# Designing a nanobody against a bacterial Dabb family protein

The target is a bacterial Dabb family protein: MLEHIVLFRFKPETTAYTKQKIVEDLLALKGKVPSIIDISAGPNFSDRNQGYEYGLVVRFADRQGLDSYQVHPDHQHIVHDLIRPSLADILAVDYEFPN

The starting nanobody, numbered sequentially along its chain: QVQLVESGGGPVEAGGSLRLSCAASGRGVNLYDLAWFRQAPGKEREFLSVLDSFNGQASIADSVKGRFTMSRDPAKITVYLQMNGLKPEDTAVYYCAALEYYTYDEPYTEEHVDDWGQGTQVTVSS

Backbone model:
Amino acid sequence: MLEHIVLFRFKPETTAYTKQKIVEDLLALKGKVPSIIDISAGPNFSDRNQGYEYGLVVRFADRQGLDSYQVHPDHQHIVHDLIRPSLADILAVDYEFPN
Amino acid sequence: QVQLVESGGGPVEAGGSLRLSCAASGRGVNLYDLAWFRQAPGKEREFLSVLDSFNGQASIADSVKGRFTMSRDPAKITVYLQMNGLKPEDTAVYYCAALEYYTYDEPYTEEHVDDWGQGTQVTVSS
Repeated sequence: MLEHIVLFRFKPETTAYTKQKIVEDLLALKGKVPSIIDISAGPNFSDRNQGYEYGLVVRFADRQGLDSYQVHPDHQHIVHDLIRPSLADILAVDYEFPN
Repeated sequence: QVQLVESGGGPVEAGGSLRLSCAASGRGVNLYDLAWFRQAPGKEREFLSVLDSFNGQASIADSVKGRFTMSRDPAKITVYLQMNGLKPEDTAVYYCAALEYYTYDEPYTEEHVDDWGQGTQVTVSS
């Protein structure tokens, strides 16, 4: 099992509409990317957020599942059209754990 | 705002190999695509390769395909250019470059680069 965790810090000009659209489109990947076991995303309400306003967690069976997700056309479309123009910073945590 | 430090250049004999390194740091560095360019004497900078920061795939220029490969060390924001079968024509200053915004619409050029390293000299003797 592999957890892929991503935290987003948005540019000041990124609208709430755009943030919500990113979350909705990422969650919709569950039905489009076969390697996704589970996916969740939402606003970060922690006082210790360090400006990372949103989080994403995606679970895969293994490293191959993550690699296929990262190159998947539907994921690349979201990255290119929404994520790259909207983010000031990104932090990713990837770890494996026993089945 | 990304800082880029190249290393690994130097003299090498024709047919030899070198591995160049570029260490990247700074605010938002995880959003940048990292690339290699080179500039031979009297010529414009030439694109060699880029590594997509989101999917990890490398694109290699046709002129060096099969001889040069690009890779990344995920533990450090460091990219490598492995250069094999070096020729005297490969003599150049090699630059690491950072591209913040990846809206692909044509070949990678100097105009797409947000930040440059200082460069490292590669000299291939016959």

All structures and binding outcomes here come from computation, not experiment.

## 1. L31F+E100Y

Is L31F+E100Y predicted to bind better than the starting design, worse, or the same? Far worse. In the starting design, CDR1's Leu31 lies against the target's Leu87, Ala88, Asp89 and Ile90, while CDR3's Glu100 grazes target Arg84. With both replaced by aromatics, no reliable complex emerges, and neither substitution can be singled out.

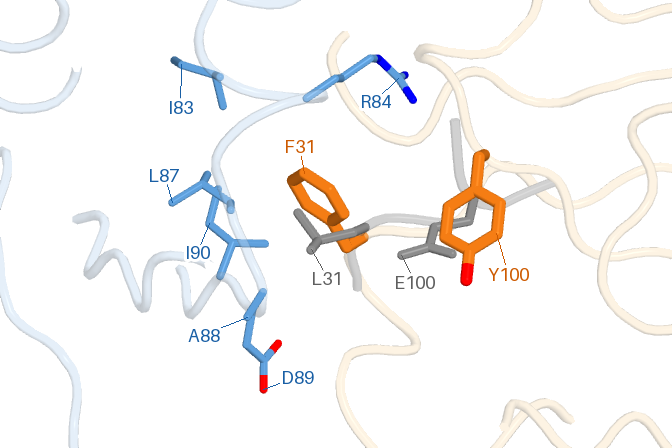
L31F+E100Y laid onto the earlier pose near target Arg84 and Leu87 to Ile90, with old side chains gray, new ones orange and target residues blue. Only one of the repeated predictions is pictured each time, with dashes for its possible hydrogen bonds; the text goes by what most predictions agree on, which may be fewer bonds.

## 2. T103K

Is T103K harmful or helpful to predicted binding? Very helpful, apparently, and it becomes the baseline. Thr103 in CDR3 only brushes target His80, and lysine finds no lasting partner, so the benefit may be indirect. The binder's Phe54 trades target Ile83 for Leu87, its Tyr102 gains target Pro85, and its Asn55 leaves target Val71.

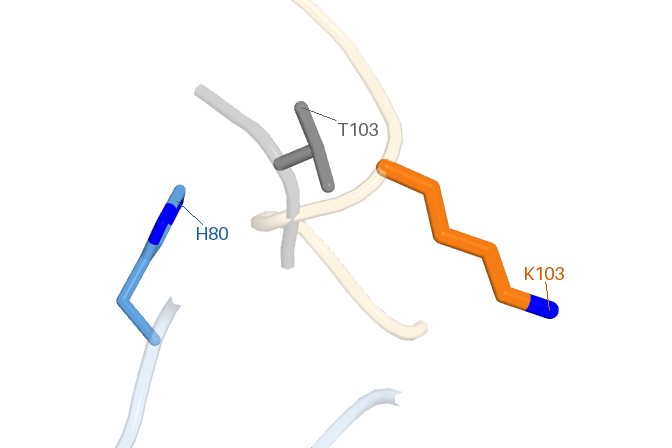
T103K beside target His80.

## 3. F54I

Which way does predicted affinity move with F54I? Sharply downward. Phe54 in CDR2 covers the target's Val79, Arg84, Leu87 and Ile90. Isoleucine keeps Val79 and Arg84 but loses the others, suggesting that this largely hydrophobic patch needs the reach of a ring.

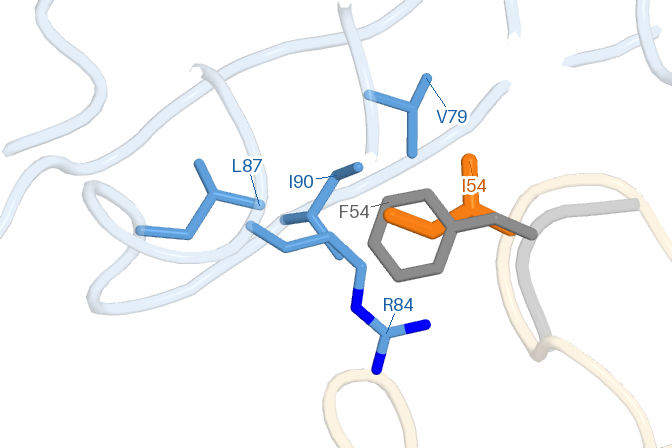
F54I with target Val79, Arg84, Leu87 and Ile90.

## 4. D52T+F54L

Is D52T+F54L likely to gain or lose affinity? Likely to lose a great deal. In CDR2, threonine removes the charge behind Asp52's salt bridge to target Arg84, and leucine replaces the Phe54 ring. The variant has no dependable modelled pose, and either change could be responsible.

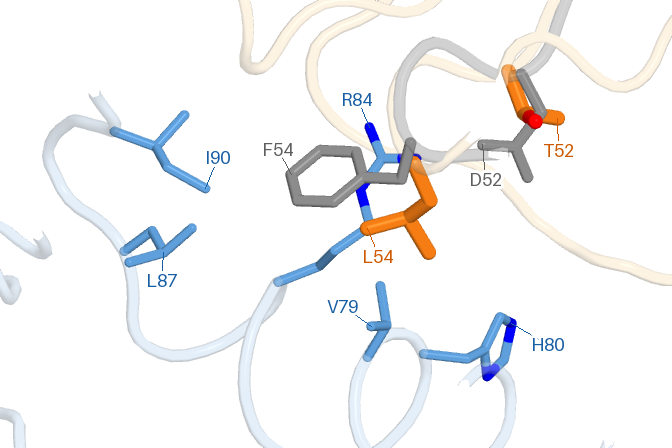
D52T+F54L laid onto the earlier pose, with target Val79, His80, Arg84, Leu87 and Ile90.

## 5. F54V

Does F54V come out better than the baseline, worse, or the same? Far worse, in the prediction. Of the target patch under the binder's Phe54, valine retains only Val79, probably because it is too short. A new hydrogen bond from binder Asp52 to target His80 does not compensate.

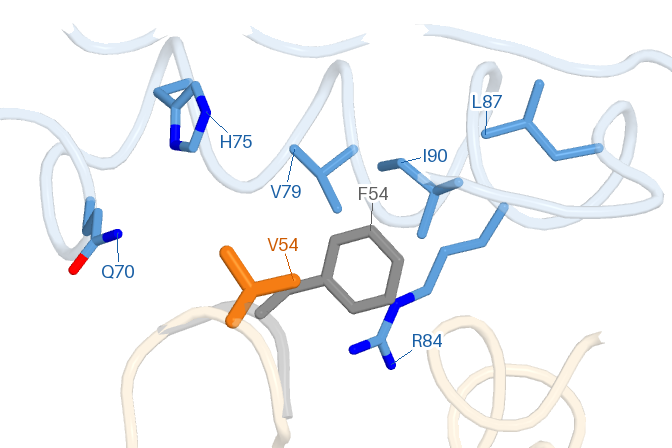
F54V with target Val79, Arg84, Leu87 and Ile90.

## 6. F54P

Does F54P help or harm modelled binding? It appears very harmful, leaving no trustworthy pose. Proline offers little surface to replace the binder's phenyl ring against target Val79, Leu87 and Ile90, and it may also distort the CDR2 backbone.

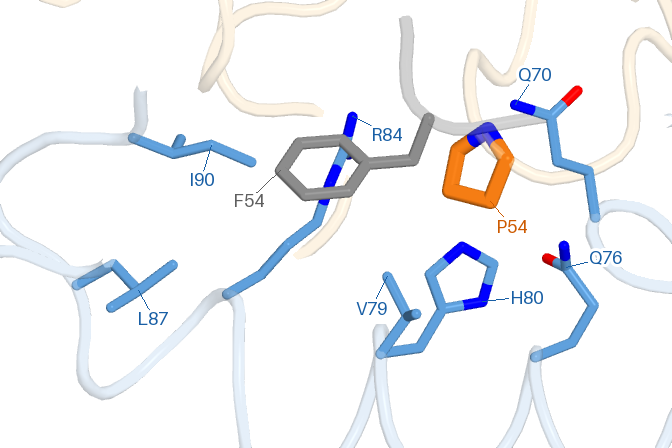
F54P with target Val79, Arg84, Leu87 and Ile90.

## 7. L31E+F54Y

Where does computed affinity go with L31E+F54Y? Steeply down, and the complex cannot be placed with confidence. Glutamate puts a charge where binder Leu31 meets target Leu87 and acidic Asp89, while tyrosine adds a hydroxyl to the ring on the hydrophobic patch. Either could be costly, so tyrosine's own effect remains unknown.

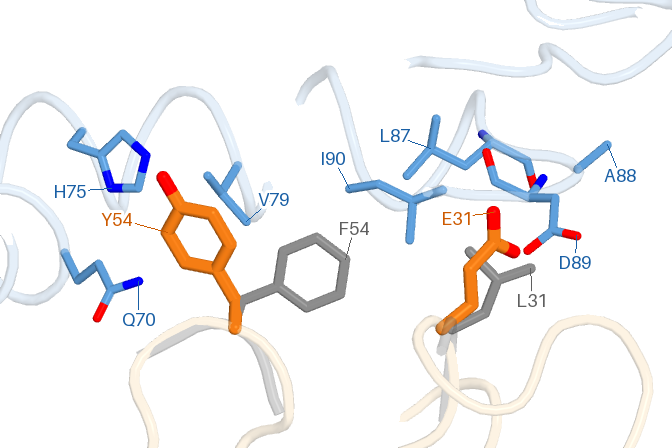
L31E+F54Y laid onto the earlier pose, with target Val79 and Leu87 to Ile90.

## 8. L31I+S53R

Should we expect L31I+S53R to gain or lose affinity? A gain is likely, and the pair joins T103K in the baseline. The binder's Ile31 keeps leucine's backbone hydrogen bond to target Arg84 and its contact with Asp89, but gives up Leu87, Ala88 and Ile90. In CDR2, Ser53 skims target Arg84, whereas Arg53 has no consistent partner. Binder Asp52 gains a hydrogen bond to target His80, but the contacts do not clearly explain the improvement or credit either substitution.

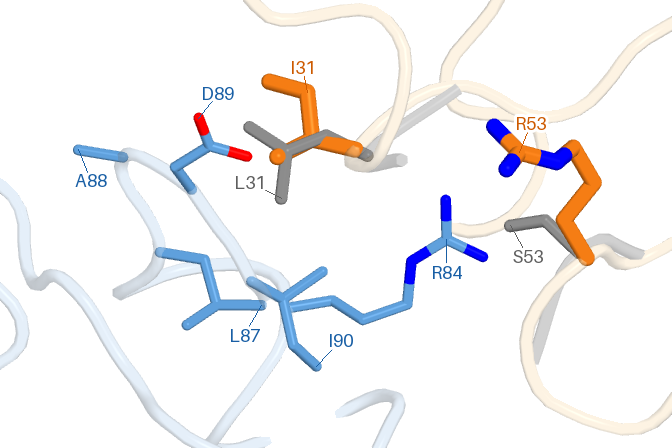
L31I+S53R with target Arg84 and Leu87 to Ile90.

## 9. Y101N

Is Y101N predicted to be better, worse, or the same for binding? Better, and it is carried into the baseline. Tyr101 in CDR3 makes only glancing contact with target His80 and Arg84, while asparagine hydrogen-bonds to Arg84. A compact polar group seems to suit this arginine, even though binder Asp52 loses its bonds to His80 and Arg84, and binder Tyr102 its hydrogen bond to the Arg84 backbone.

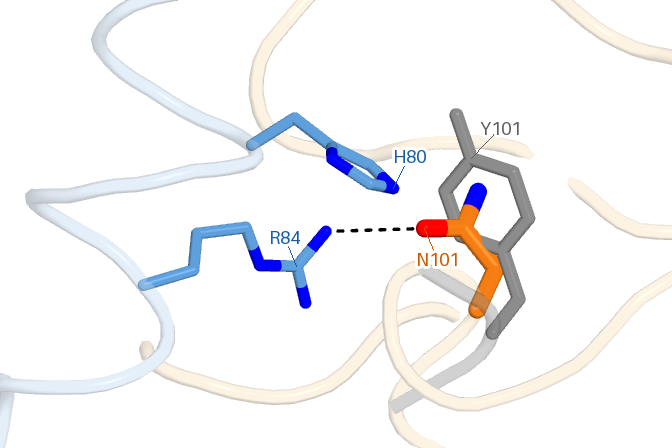
Y101N with target His80 and Arg84.

## 10. N30T+N55R

Is N30T+N55R expected to harm or help? To harm, and badly. In CDR1, Thr30 preserves asparagine's contacts with target Ile90 and adds a hydrogen bond to Asp89, though neighboring Ile31 loses its packing there. In CDR2, Arg55 still touches target Gln76 but lacks Asn55's hydrogen bond to it. These losses may matter, but the blame cannot be divided.

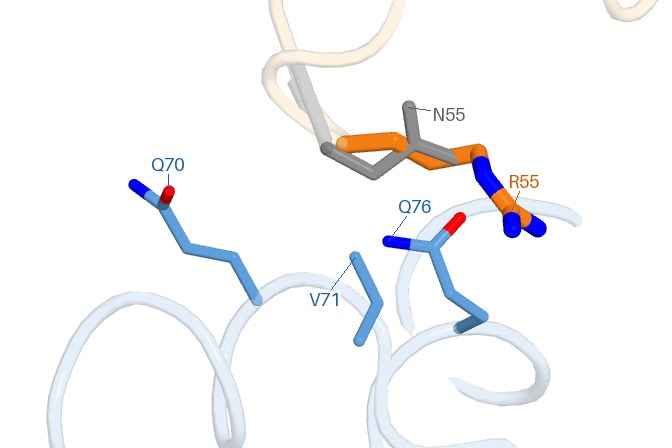
N55R with target Gln70, Val71 and Gln76.

## 11. E100Y

In which direction does E100Y move predicted affinity? Far downward. Binder Glu100 only grazes target Arg84, and tyrosine merely brushes Lys11, Arg84 and Leu87. Although binder Ile31 gains contact with Leu87, Asn101 and Tyr102 lose their hold on Arg84. An acid may suit these basic surroundings better than a bulky ring, which could also help explain the first variant.

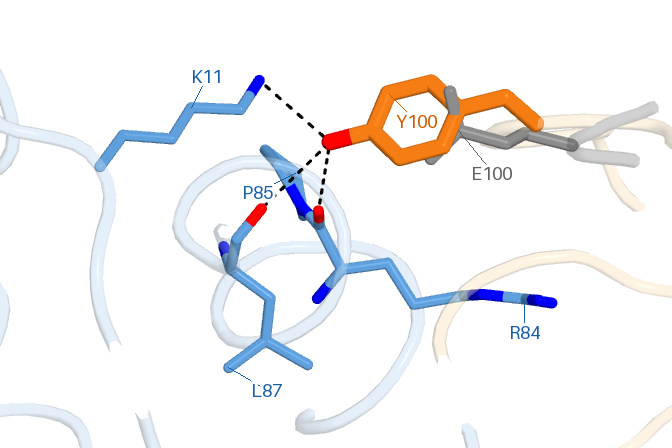
E100Y with target Lys11, Arg84, Pro85 and Leu87.

## 12. Q57T

Is Q57T likely to gain affinity or lose it? Likely neither; affinity probably holds, and the baseline keeps glutamine. Gln57 in CDR2 rests against target Val71, which the shorter threonine hardly reaches. That contact seems to contribute little.

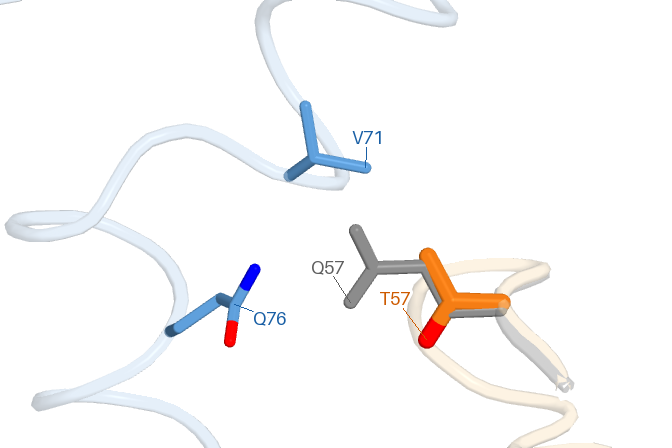
Q57T with target Val71 and Gln76.

## 13. D33S+N55D

Is D33S+N55D modelled as better than the baseline, worse, or the same? Much worse. In CDR1, serine reduces Asp33's salt bridge with target Arg84 to a hydrogen bond. Binder Asp55 still hydrogen-bonds to target Gln76 but no longer packs against it. Binder Ile31 loses its backbone bond to Arg84 while gaining Leu87 and Ile90, and binder Asp52 recovers its salt bridge. The missing charge at position 33 is a plausible cause, though it is not isolated.

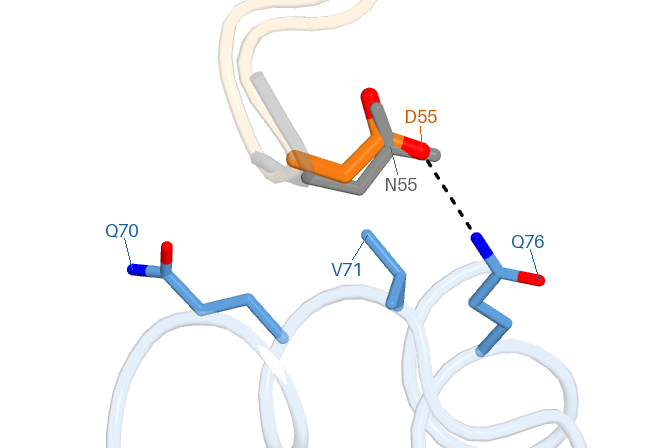
N55D with target Gln70, Val71 and Gln76.

## 14. Y102L

Does the prediction find Y102L harmful or helpful? Strongly harmful. The binder's Tyr102 spreads across target His80, Arg84 and Pro85, while leucine touches only Arg84. Hydrogen bonds from binder Ile31 and Asn101 to Arg84 also disappear, despite some gains elsewhere. A broad, flat ring probably fits this helical surface better than a branched chain.

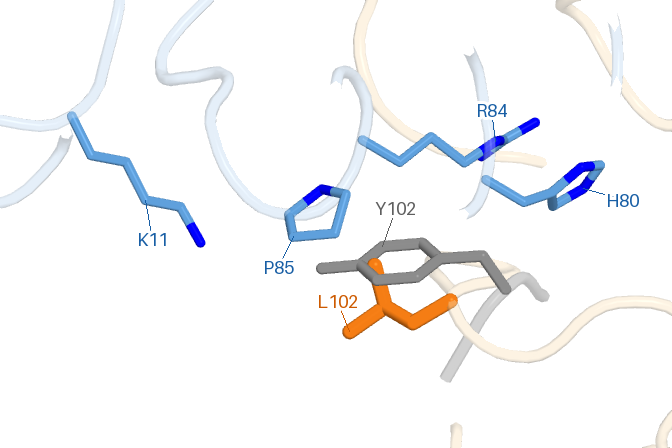
Y102L with target Lys11, His80, Arg84 and Pro85.

## 15. D52H

Which way does D52H shift computed affinity? Downward, by a wide margin. Binder Asp52 is by now only in faint contact with target Arg84, and histidine makes no stable contact. The damage may be indirect: binder Asn101 loses its bond to Arg84, and binder Asn55 slips from target Gln76 to Val71. A small acid may help organize this region even without a salt bridge.

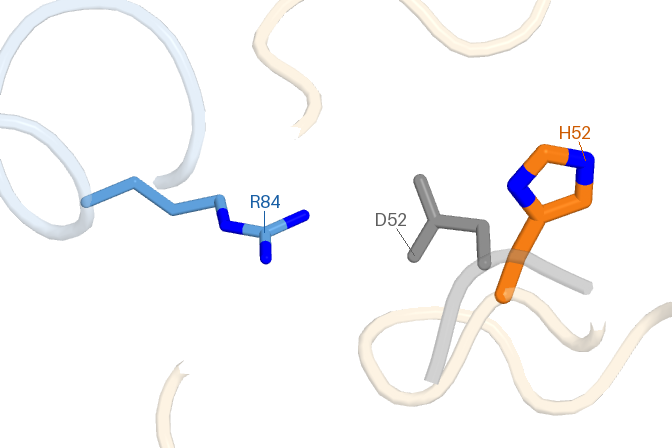
D52H beside target Arg84.

## 16. D33W

Is a gain or a loss of affinity expected from D33W? A large loss, with no convincing pose. Tryptophan cannot form the salt bridge that binder Asp33 makes with target Arg84, and its bulk may crowd the site. Together with the serine-containing variant, this suggests that the charge matters.

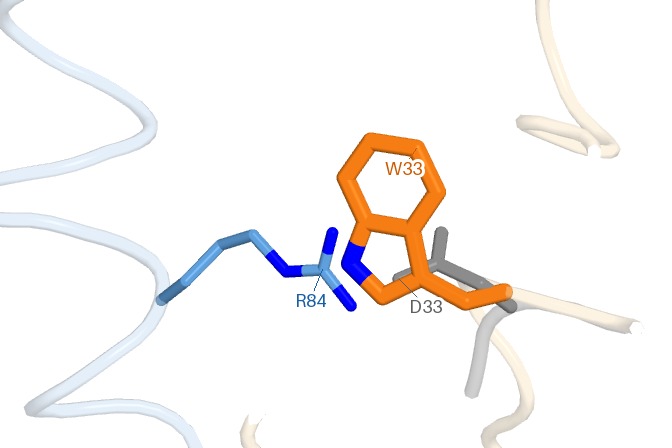
D33W laid onto the earlier pose beside target Arg84.

## The final design and what this target wants

The best design combines L31I+S53R+Y101N+T103K. It has a confidently modelled interface and is predicted to bind far better than the start.

Its sequence is: QVQLVESGGGPVEAGGSLRLSCAASGRGVNIYDLAWFRQAPGKEREFLSVLDRFNGQASIADSVKGRFTMSRDPAKITVYLQMNGLKPEDTAVYYCAALENYKYDEPYTEEHVDDWGQGTQVTVSS

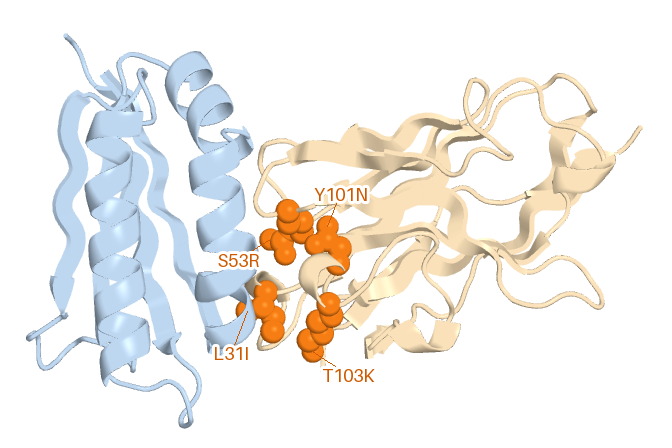
The final complex, with the target pale blue, the binder pale orange and side chains that differ from the start as orange spheres.

The predictions favor a binder organized around target Arg84, with a salt bridge from Asp33 and hydrogen bonds from Asn101 and the Ile31 backbone. They favor aromatic rings alongside: Phe54 across the target's Val79, Arg84, Leu87 and Ile90, and Tyr102 across its His80, Arg84 and Pro85.

Binder Asp52 and Glu100 appear worth keeping acidic despite their faint contacts. Lys103 is favored without a steady partner, while Ile31 and Arg53 are supported only as a pair. Binder Asn30 and Asn55 supply hydrogen bonds to the target's Ile90 backbone and Gln76 respectively, though neither is tested alone. Position 57 tolerates threonine.

The predictions argue against aliphatic replacements at binder positions 54 and 102, and against trading the acids at 33, 52 and 100 for bulky rings.